# Nanobody design review: a BED-type domain target

The target is a BED-type domain-containing protein from Rotaria sp. Silwood1.

Target sequence: MDDVHMAEDNSEEEHVHVAPSTTTLTPTSSRRVRIKKRIFRTKWLLINEYSSWLQEIKHDSTKARCKACLKTFSVDCDGISAVEKHLNSNTHKKYMDLF

Starting nanobody, numbered sequentially along the chain: QVQLQESGGGLVQAGGSLRLSCAASGSTYNIIPMGWYRQAPGKEREFVAGINSLGFIRYADSVKGRFTISRDNDTVYLQMNSLKPEDTAVYYCAAVLAIGEDDDHLPRYWGQGTQVTVSS

Modelled complex:
């Protein structure tokens, strides 16, 4: 089930959960909350530190592409923090140094 | 293997223009950037400009605003305007290939170079 969307611009986060009840189950559980995946936001392309290399993947908003590395990476867990992690990653630095 | 063939060098007066071309042939599907380096006598080879298959471009500060790199498939061009005597050098085309899983090996291949001489 998709919960009502409670997205924020740069810190959207879906948490799930769970409905719980139940029981002694043996443990299963579940917390049934559907985890909401974060998505690429086009306003990120206006950020100076990202604008030269960050690319939207129009058919899959859970991912982004780095034009310098020619690689895709997920933003679905961390949103804009995934973009910042990529900027600071050894992979990004390595490909920028190829120039 | 990739082979790089430069053309377009020559002698030109200061303030003039030249256009260099570099055609890549061979196993070109994994080329990440292509670009240009130059080496003047007695100096180390230095980066000039690079462009990758997605159009990401970098320039050395010394050529920004005067040089323009472009790419058409596996051919890269360097338009050099407002040339200065300090641009005199051998210009080398370079390409970096991604080899191996996760791009663990990124060898750089070089052309034979083309001489650019800018007279005052």
């Amino acid at each position: 089930m998709d919960d009502v969307h409670m997205a924020e611009d740069n810190s959207e986060e879906e948490h799930v959960h769970v409905a719980p009840s139940t029981t002694t189950l043996t443990p299963t559980s579940s917390r049934r909350v559907r985890i909401k995946k974060r998505i690429f936001r086009t306003k990120w392309l206006l950020i100076n530190e990202y604008s030269s290399w960050l690319q939207e993947i129009k058919h899959d908003s859970t991912k982004a592409r780095c034009k310098a590395c020619l690689k895709t990476f997920s933003v679905d867990c961390d949103g804009i923090s995934a973009v910042e992690k990529h900027l600071n990653s050894n992979t990004h630095k390595k490909y920028m140094d190829l120039f | 293997q990739v082979q790089l063939q430069e053309s377009g060098g020559g002698l030109v007066q200061a303030g003039g223009s030249l256009r260099l071309s570099c055609a890549a042939s061979g196993s070109t599907y994994n080329i990440i950037p292509m670009g240009w380096y130059r080496q003047a006598p007695g100096k180390e080879r230095e980066f000039v400009a690079g462009i990758n298959s997605l159009g990401f471009i970098r320039y050395a500060d010394s050529v920004k605003g005067r040089f323009t790199i472009s790419r058409d498939n596996d051919t890269v061009y360097l338009q050099m305007n407002s040339l200065k005597p300090e641009d005199t050098a051998v210009y080398y085309c370079a390409a970096v290939l991604a080899i191996g899983e996760d791009d663990d090996h990124l060898p750089r291949y070089w052309g034979q170079g083309t001489q650019v001489t800018v007279s005052s």

All structures and binding effects described here are computed, not measured.

## 1. Phe56 to Met and Arg58 to Ser

With Phe56 to Met and Arg58 to Ser introduced in CDR2, predicted affinity falls sharply. In the starting design, Phe56 lies against target Ser52, Trp53, Lys67, Ala68, Met96 and Phe99, and Arg58 also covers Met96 and Phe99. The candidate has no reliable modelled pose. Losing that broad packing is a plausible cause, though neither mutation can be singled out. The starting design remains the current lead.

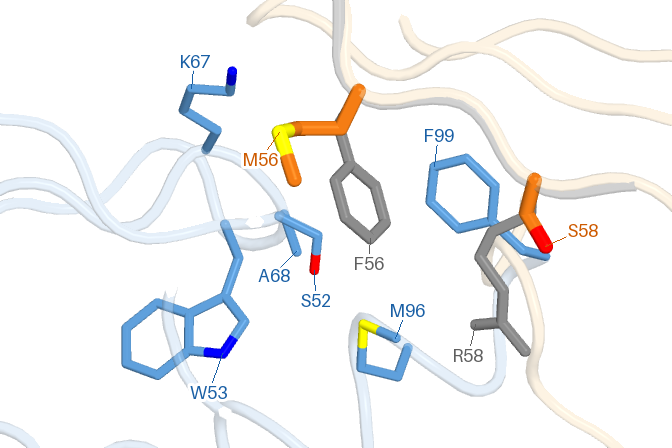
Phe56 to Met and Arg58 to Ser are overlaid on the earlier pose, with old side chains gray, new ones orange and target residues, including Trp53, Met96 and Phe99, blue. Throughout, dashed lines are the polar contacts of just the one model drawn; the discussion ignores those that don't recur across predictions.

## 2. Pro33 to Ile and Asp102 to Ser

Once Pro33 to Ile and Asp102 to Ser are made, the binder is expected to grip far more tightly than the current lead. In CDR1, Ile33 meets target Leu98 and Phe99, as proline does. Position 102 in CDR3 has no stable contact in either form, and binder Leu106 loses target Lys94. Isoleucine may fit the hydrophobic pair better, but the contacts do not explain the gain or assign it to one mutation. Both carry forward.

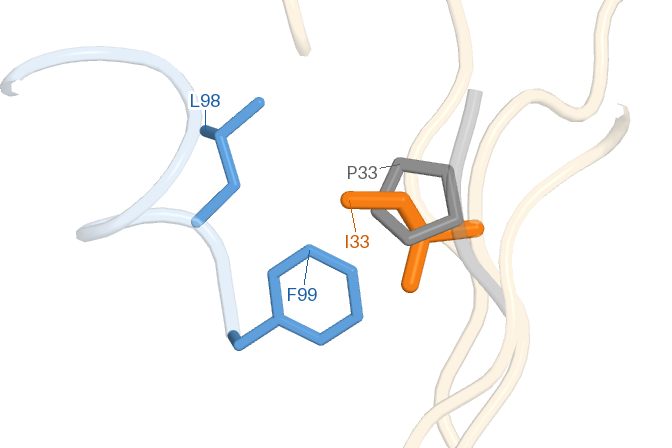
Pro33 to Ile is shown beside target Leu98 and Phe99.

## 3. Leu106 to Phe

The Leu106 to Phe candidate is predicted to bind more strongly than the current lead. Leucine at this CDR3 position reaches only target Leu98, whereas phenylalanine also reaches Tyr95. Those residues sit about one helical turn apart, and the broad, nonpolar ring probably spans them better. This candidate becomes the current lead.

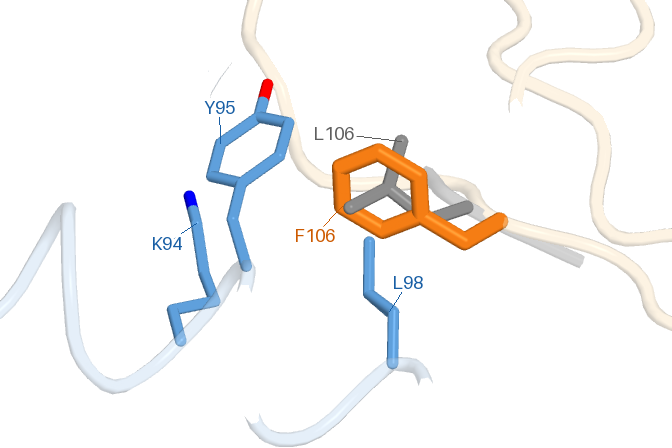
Leu106 to Phe is shown with target Lys94, Tyr95 and Leu98.

## 4. Leu54 to Phe and Arg58 to Lys

As for Leu54 to Phe with Arg58 to Lys, modelled binding ends up worse. In CDR2, Phe54 keeps leucine's target partners, Arg65, Lys67 and Leu70. Lys58 still rests on target Met96 and Phe99 but lacks arginine's hydrogen bond to the Met96 backbone, while binder Asn52 gains contact with Phe99. The missing bond or the extra bulk at 54 could account for the decline. Neither mutation is kept.

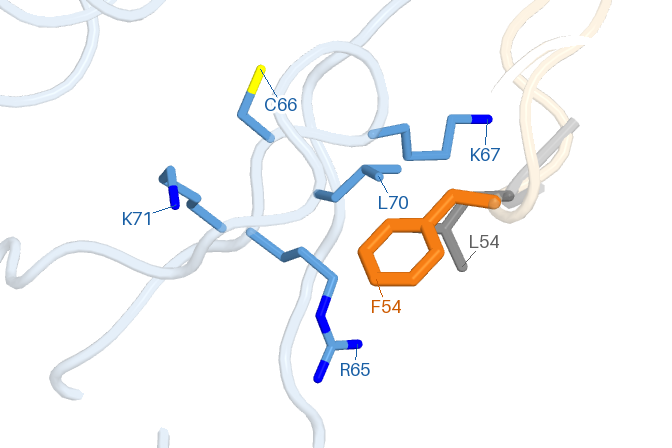
Leu54 to Phe is shown near target Arg65, Lys67 and Leu70.

## 5. Ile33 to Ala and Asp103 to Trp

With Ile33 to Ala and Asp103 to Trp introduced, computed affinity drops steeply. Asp103 in CDR3 forms a salt bridge with target Lys71 and hydrogen bonds to Tyr95 and, through its own backbone, to Lys94. Tryptophan only grazes Tyr95. Ala33 keeps target Phe99 but falls short of Leu98, and binder Arg58 loses its packing against target Met96. Both polar and hydrophobic losses probably contribute, and the current lead stands.

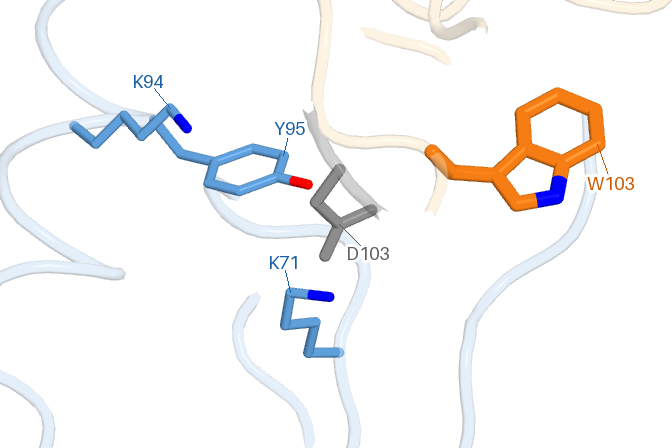
Asp103 to Trp is shown with target Lys71, Lys94 and Tyr95.

## 6. Asn52 to Thr and Ala98 to Arg

Once Asn52 to Thr and Ala98 to Arg are made, the predicted grip is tighter than the current lead's. Thr52 in CDR2 preserves the hydrogen bond to the target's Lys67 backbone and adds packing against Ala68 and Phe99, a dual role suited to its hydroxyl and methyl groups.

In CDR3, Ala98 has no lasting contact, whereas arginine hydrogen bonds to target Tyr95 and the Cys69 backbone, despite approaching the like charge of Lys71. Binder Ile32 also gains contact with Tyr95. Either mutation could drive the improvement, and both enter the current lead.

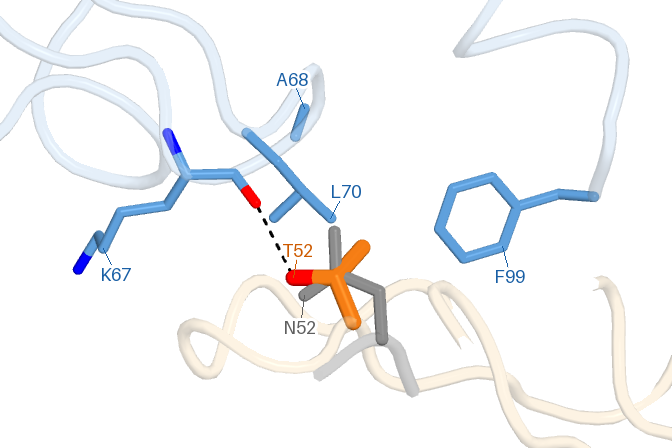
Asn52 to Thr is shown among target Lys67, Ala68, Leu70 and Phe99.

## 7. Arg58 to His and Phe106 to Tyr

The candidate carrying Arg58 to His and Phe106 to Tyr is modelled as binding less strongly than the current lead. His58 stays against target Met96 and Phe99 without the hydrogen bond to the Met96 backbone. Tyr106 retains target Tyr95 and Leu98 but loses Lys94. Binder Arg98 also loses its bond to target Cys69, and binder Asp103 its packing against Tyr95. The cost cannot be divided between the mutations, and both are dropped.

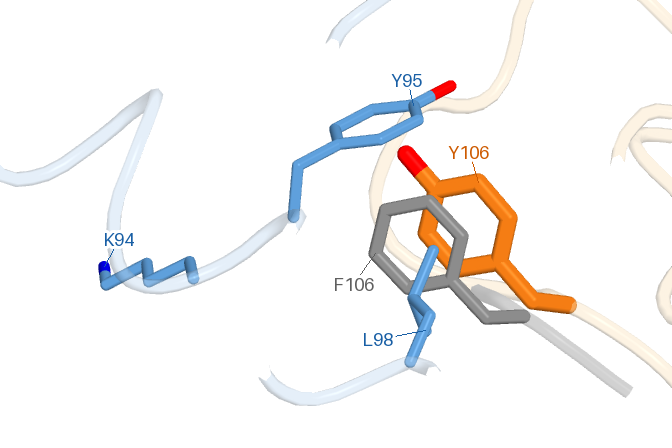
Phe106 to Tyr is shown beside target Lys94, Tyr95 and Leu98.

## 8. Phe56 to Tyr and Phe106 to Arg

As for Phe56 to Tyr with Phe106 to Arg, predicted binding ends up far worse. Tyr56 keeps all of phenylalanine's neighbours, but Arg106 holds only target Leu98, giving up Lys94 and Tyr95. Binder Ile32 loses Tyr95 too, and binder Arg98 loses its bonds to target Cys69 and Tyr95. This points toward position 106, although a penalty for the hydroxyl at 56 remains possible. The current lead is unchanged.

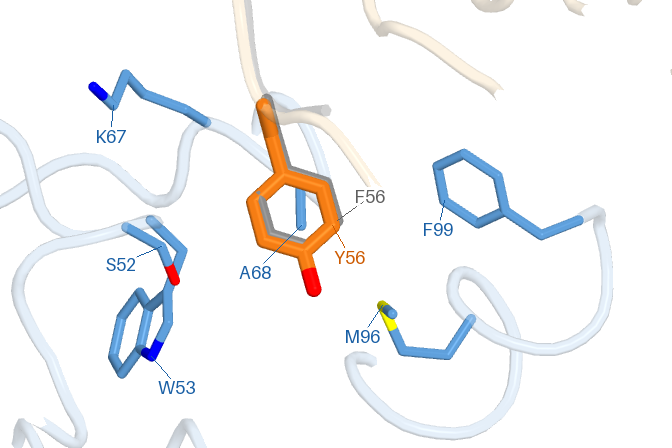
Phe56 to Tyr is shown among target residues including Trp53, Ala68, Met96 and Phe99.

## 9. Arg98 to Pro

With Arg98 to Pro introduced, expected affinity falls. Proline makes no persistent target contact, so the hydrogen bonds to target Cys69 and Tyr95 disappear, and binder Asp103 stops packing against Tyr95. Arginine's bonds seem to outweigh any repulsion from target Lys71, though proline may also distort the loop. Arg98 stays.

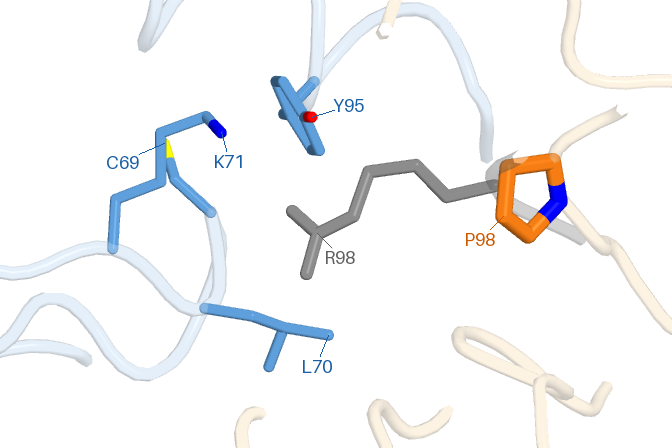
Arg98 to Pro is shown near target Cys69, Lys71 and Tyr95.

## 10. Phe106 to Asp

Once Phe106 to Asp is made, the binder is predicted to hold far more loosely than the current lead. The ring covers target Lys94, Tyr95 and Leu98, while aspartate merely brushes the latter two. Binder Arg98 gains packing against Tyr95 but loses its bond to target Cys69, and binder Ile32 loses Tyr95. A short, charged side chain appears ill suited to this largely nonpolar surface, even with a lysine nearby. Phe106 is retained.

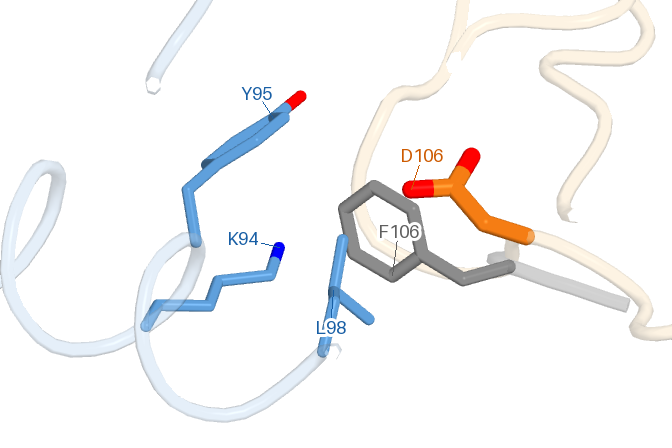
Phe106 to Asp is shown with target Lys94, Tyr95 and Leu98.

## 11. Leu54 to Trp

The Leu54 to Trp candidate is computed to bind much less strongly than the current lead. Leucine lies against target Arg65, Lys67 and Leu70. Tryptophan instead meets Ala68, Leu70 and Tyr95 and hydrogen bonds to the Lys67 backbone. Binder Thr52 loses its own bond to that backbone, and binder Ile32 loses Leu70 and Tyr95. The bulky indole seems to gain its contacts by displacing its neighbours, and it is not adopted.

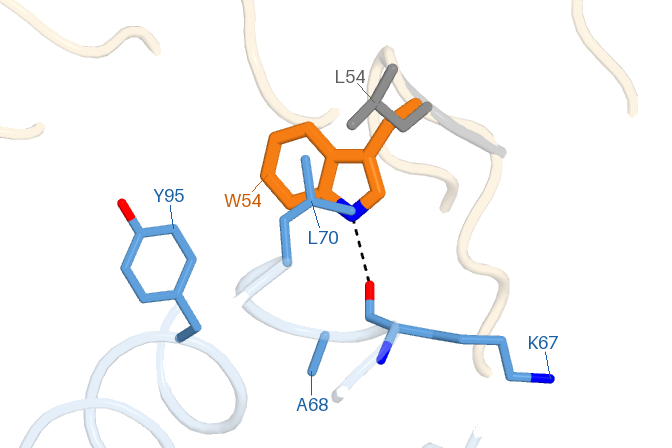
Leu54 to Trp is shown with the old binder overlaid on the new pose, beside target Lys67, Ala68, Leu70 and Tyr95.

## 12. Thr52 to Ile and Asp103 to Ser

As for Thr52 to Ile with Asp103 to Ser, modelled binding is much worse. Ile52 keeps target Ala68 and Phe99 but has no hydroxyl to bond with the Lys67 backbone. Ser103 sustains none of aspartate's links to target Lys71, Lys94 and Tyr95. Binder Leu54 also loses target Arg65 and Lys67, and binder Ile32 loses Tyr95. Removing polar anchors from both loops probably loosens the surrounding packing. Neither mutation is kept.

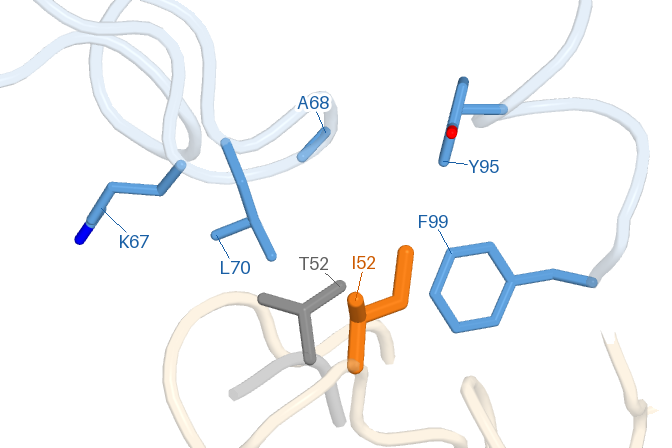
Thr52 to Ile is shown near target Lys67, Ala68 and Phe99.

## 13. Phe56 to Lys

With Phe56 to Lys introduced, predicted affinity falls a long way. No dependable pose emerges, so lysine's contacts are unknown. Phenylalanine occupies a site lined partly by target Trp53, Ala68, Met96 and Phe99, where a flexible, charged chain would probably pack poorly and be costly to bury. This single mutation shows that position 56 matters on its own, and Phe56 stays.

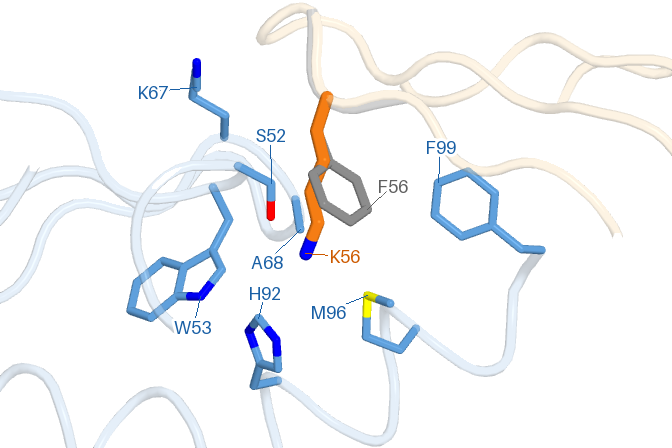
Phe56 to Lys is overlaid on the earlier pose, among target residues including Trp53, His92, Met96 and Phe99.

## 14. Arg58 to Tyr and Asp103 to Leu

Once Arg58 to Tyr and Asp103 to Leu are made, the expected grip is far looser than the current lead's. The candidate cannot be placed on the target with confidence. Leucine cannot reproduce aspartate's salt bridge with target Lys71, and tyrosine may miss arginine's bond to the target's Met96 backbone, but these explanations rest on chemistry alone. The current lead stands.

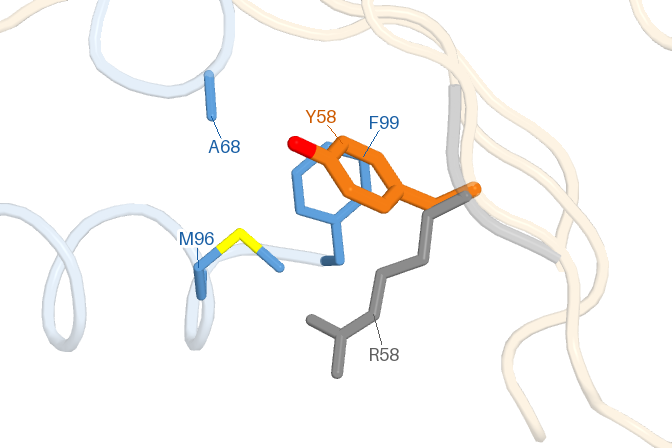
Arg58 to Tyr is overlaid on the earlier pose, beside target Ala68, Met96 and Phe99.

## 15. Gly50 to Pro

The Gly50 to Pro candidate is predicted to bind less strongly than the current lead. Glycine at this CDR2 position hardly reaches target Phe99, whereas proline sits against it. However, the binder's framework residue Phe47 loses Phe99, and binder Arg98 loses its bond to target Cys69. Proline may crowd Phe47 or strain the backbone. Gly50 is kept.

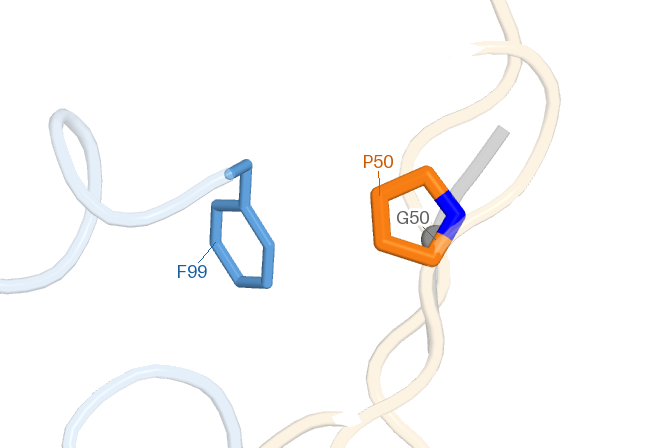
Gly50 to Pro is shown next to target Phe99.

## 16. Arg108 to Ile

As for Arg108 to Ile, computed binding ends up worse. This CDR3 arginine donates a hydrogen bond to the backbone of target Leu98. Isoleucine's side chain has no donor and finds no stable contact. Nothing else changes at the interface, making the lost bond the likeliest cause. Arg108 remains.

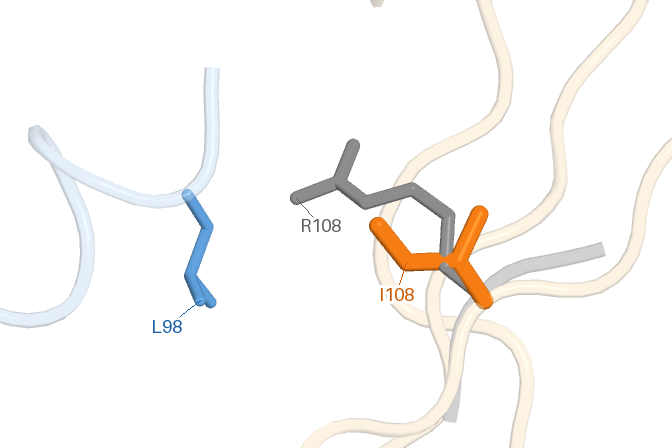
Arg108 to Ile is shown beside target Leu98.

## 17. Thr52 to Glu and Arg58 to Lys

With Thr52 to Glu and Arg58 to Lys introduced, modelled affinity drops sharply. There is no trustworthy pose to inspect. Glutamate may be too long and too charged for threonine's place against target Ala68 and Phe99, and Lys58 already lacks the bond to target Met96 in candidate 4. Their separate effects are unresolved, and both are discarded.

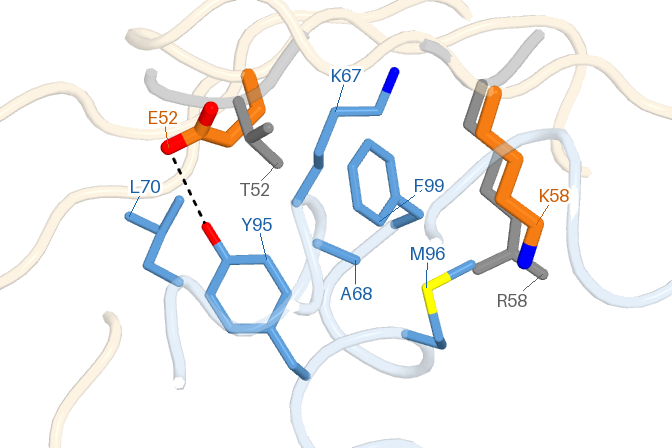
Thr52 to Glu and Arg58 to Lys are shown near target Lys67, Ala68, Met96 and Phe99.

## 18. Ser53 to Glu and Phe106 to Trp

Once Ser53 to Glu and Phe106 to Trp are made, the binder is expected to hold much more loosely than the current lead. In CDR2, Glu53 rests on target Leu70, which serine only skims. Trp106 keeps target Lys94, Tyr95 and Leu98. Elsewhere, binder Ile32 loses Tyr95 and binder Arg98 loses its bond to target Cys69. Added bulk may disturb the loops, but these modest changes do not fully explain so large a drop. Neither mutation carries forward.

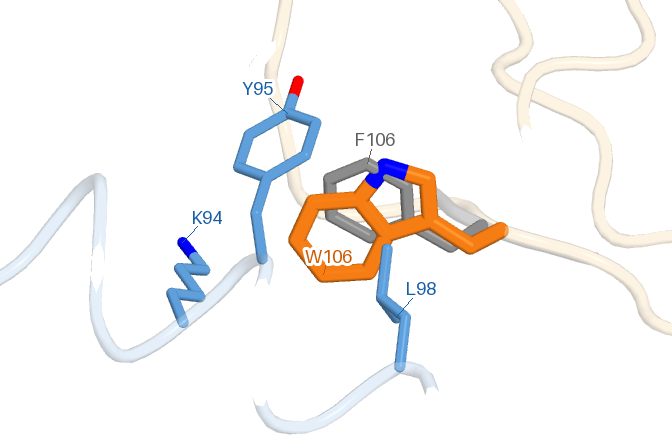
Phe106 to Trp is shown with target Lys94, Tyr95 and Leu98.

## 19. Gly50 to Pro and Thr52 to Phe

The candidate combining Gly50 to Pro and Thr52 to Phe is predicted to bind far less strongly than the current lead. Phe52 keeps target Ala68 but loses Phe99 and the bond to the Lys67 backbone. Contacts around target Phe99 rearrange: binder Pro50, Ala94 and Arg108 pack against it and Tyr37 bonds to its backbone, while binder Phe56 and Arg58 lose it. The drop exceeds that for Pro50 alone, suggesting an added cost from Phe52. The current lead stands.

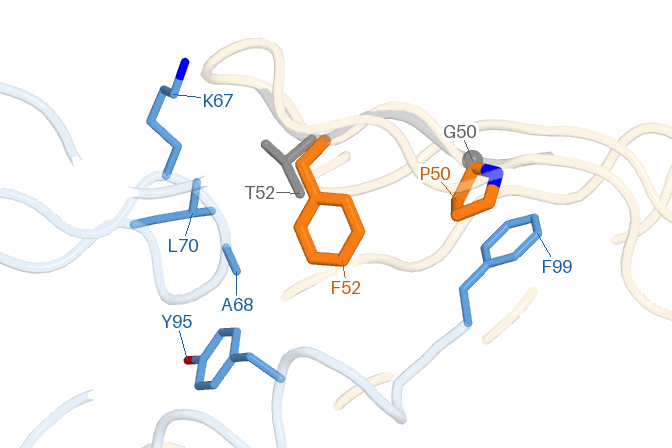
Thr52 to Phe and Gly50 to Pro are shown near target Lys67, Ala68 and Phe99.

## The final design

The best design overall is candidate 6, predicted to bind far better than the start and modelled with a confident interface. It carries Pro33 to Ile, Asn52 to Thr, Ala98 to Arg, Asp102 to Ser and Leu106 to Phe.

Final sequence: QVQLQESGGGLVQAGGSLRLSCAASGSTYNIIIMGWYRQAPGKEREFVAGITSLGFIRYADSVKGRFTISRDNDTVYLQMNSLKPEDTAVYYCAAVLRIGESDDHFPRYWGQGTQVTVSS

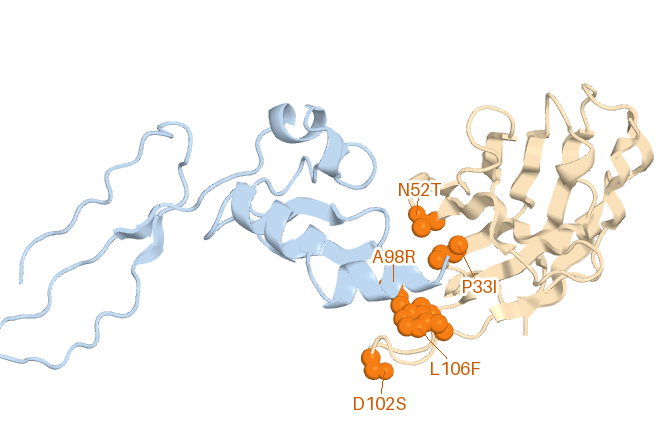
The final complex is shown with the target pale blue, the binder pale orange and the side chains that differ from the start as orange spheres.

## What this target wants from a binder

The predictions favor well-fitted hydrophobic cover over target Tyr95, Met96, Leu98 and Phe99. On the binder, the clearest evidence supports phenylalanine at 56 and 106, where a charged replacement alone is very costly. Ile32, Ile33, Tyr37 and Phe47 complete that cover, while the medium-sized Leu54 suits target Arg65, Lys67 and Leu70.

They also favor side chains that hydrogen bond to the target backbone: binder Thr52 to Lys67, Arg58 to Met96, Arg98 to Cys69 and Arg108 to Leu98. The binder's acidic Asp103 and Asp104 pair with target Lys71 and Lys94, respectively. Support for Ile33, Thr52, Arg58 and Asp103 comes only from paired mutations, and Asp104 is untested.

The predictions disfavor lysine at 56, aspartate at 106, tryptophan at 54, proline at 50 or 98, and removal of the polar anchors. Candidates with tyrosine or tryptophan at 106 also fare worse, though each carries a second mutation. A new contact is best weighed against what its neighbours lose, since several larger side chains gain one while predicted binding weakens.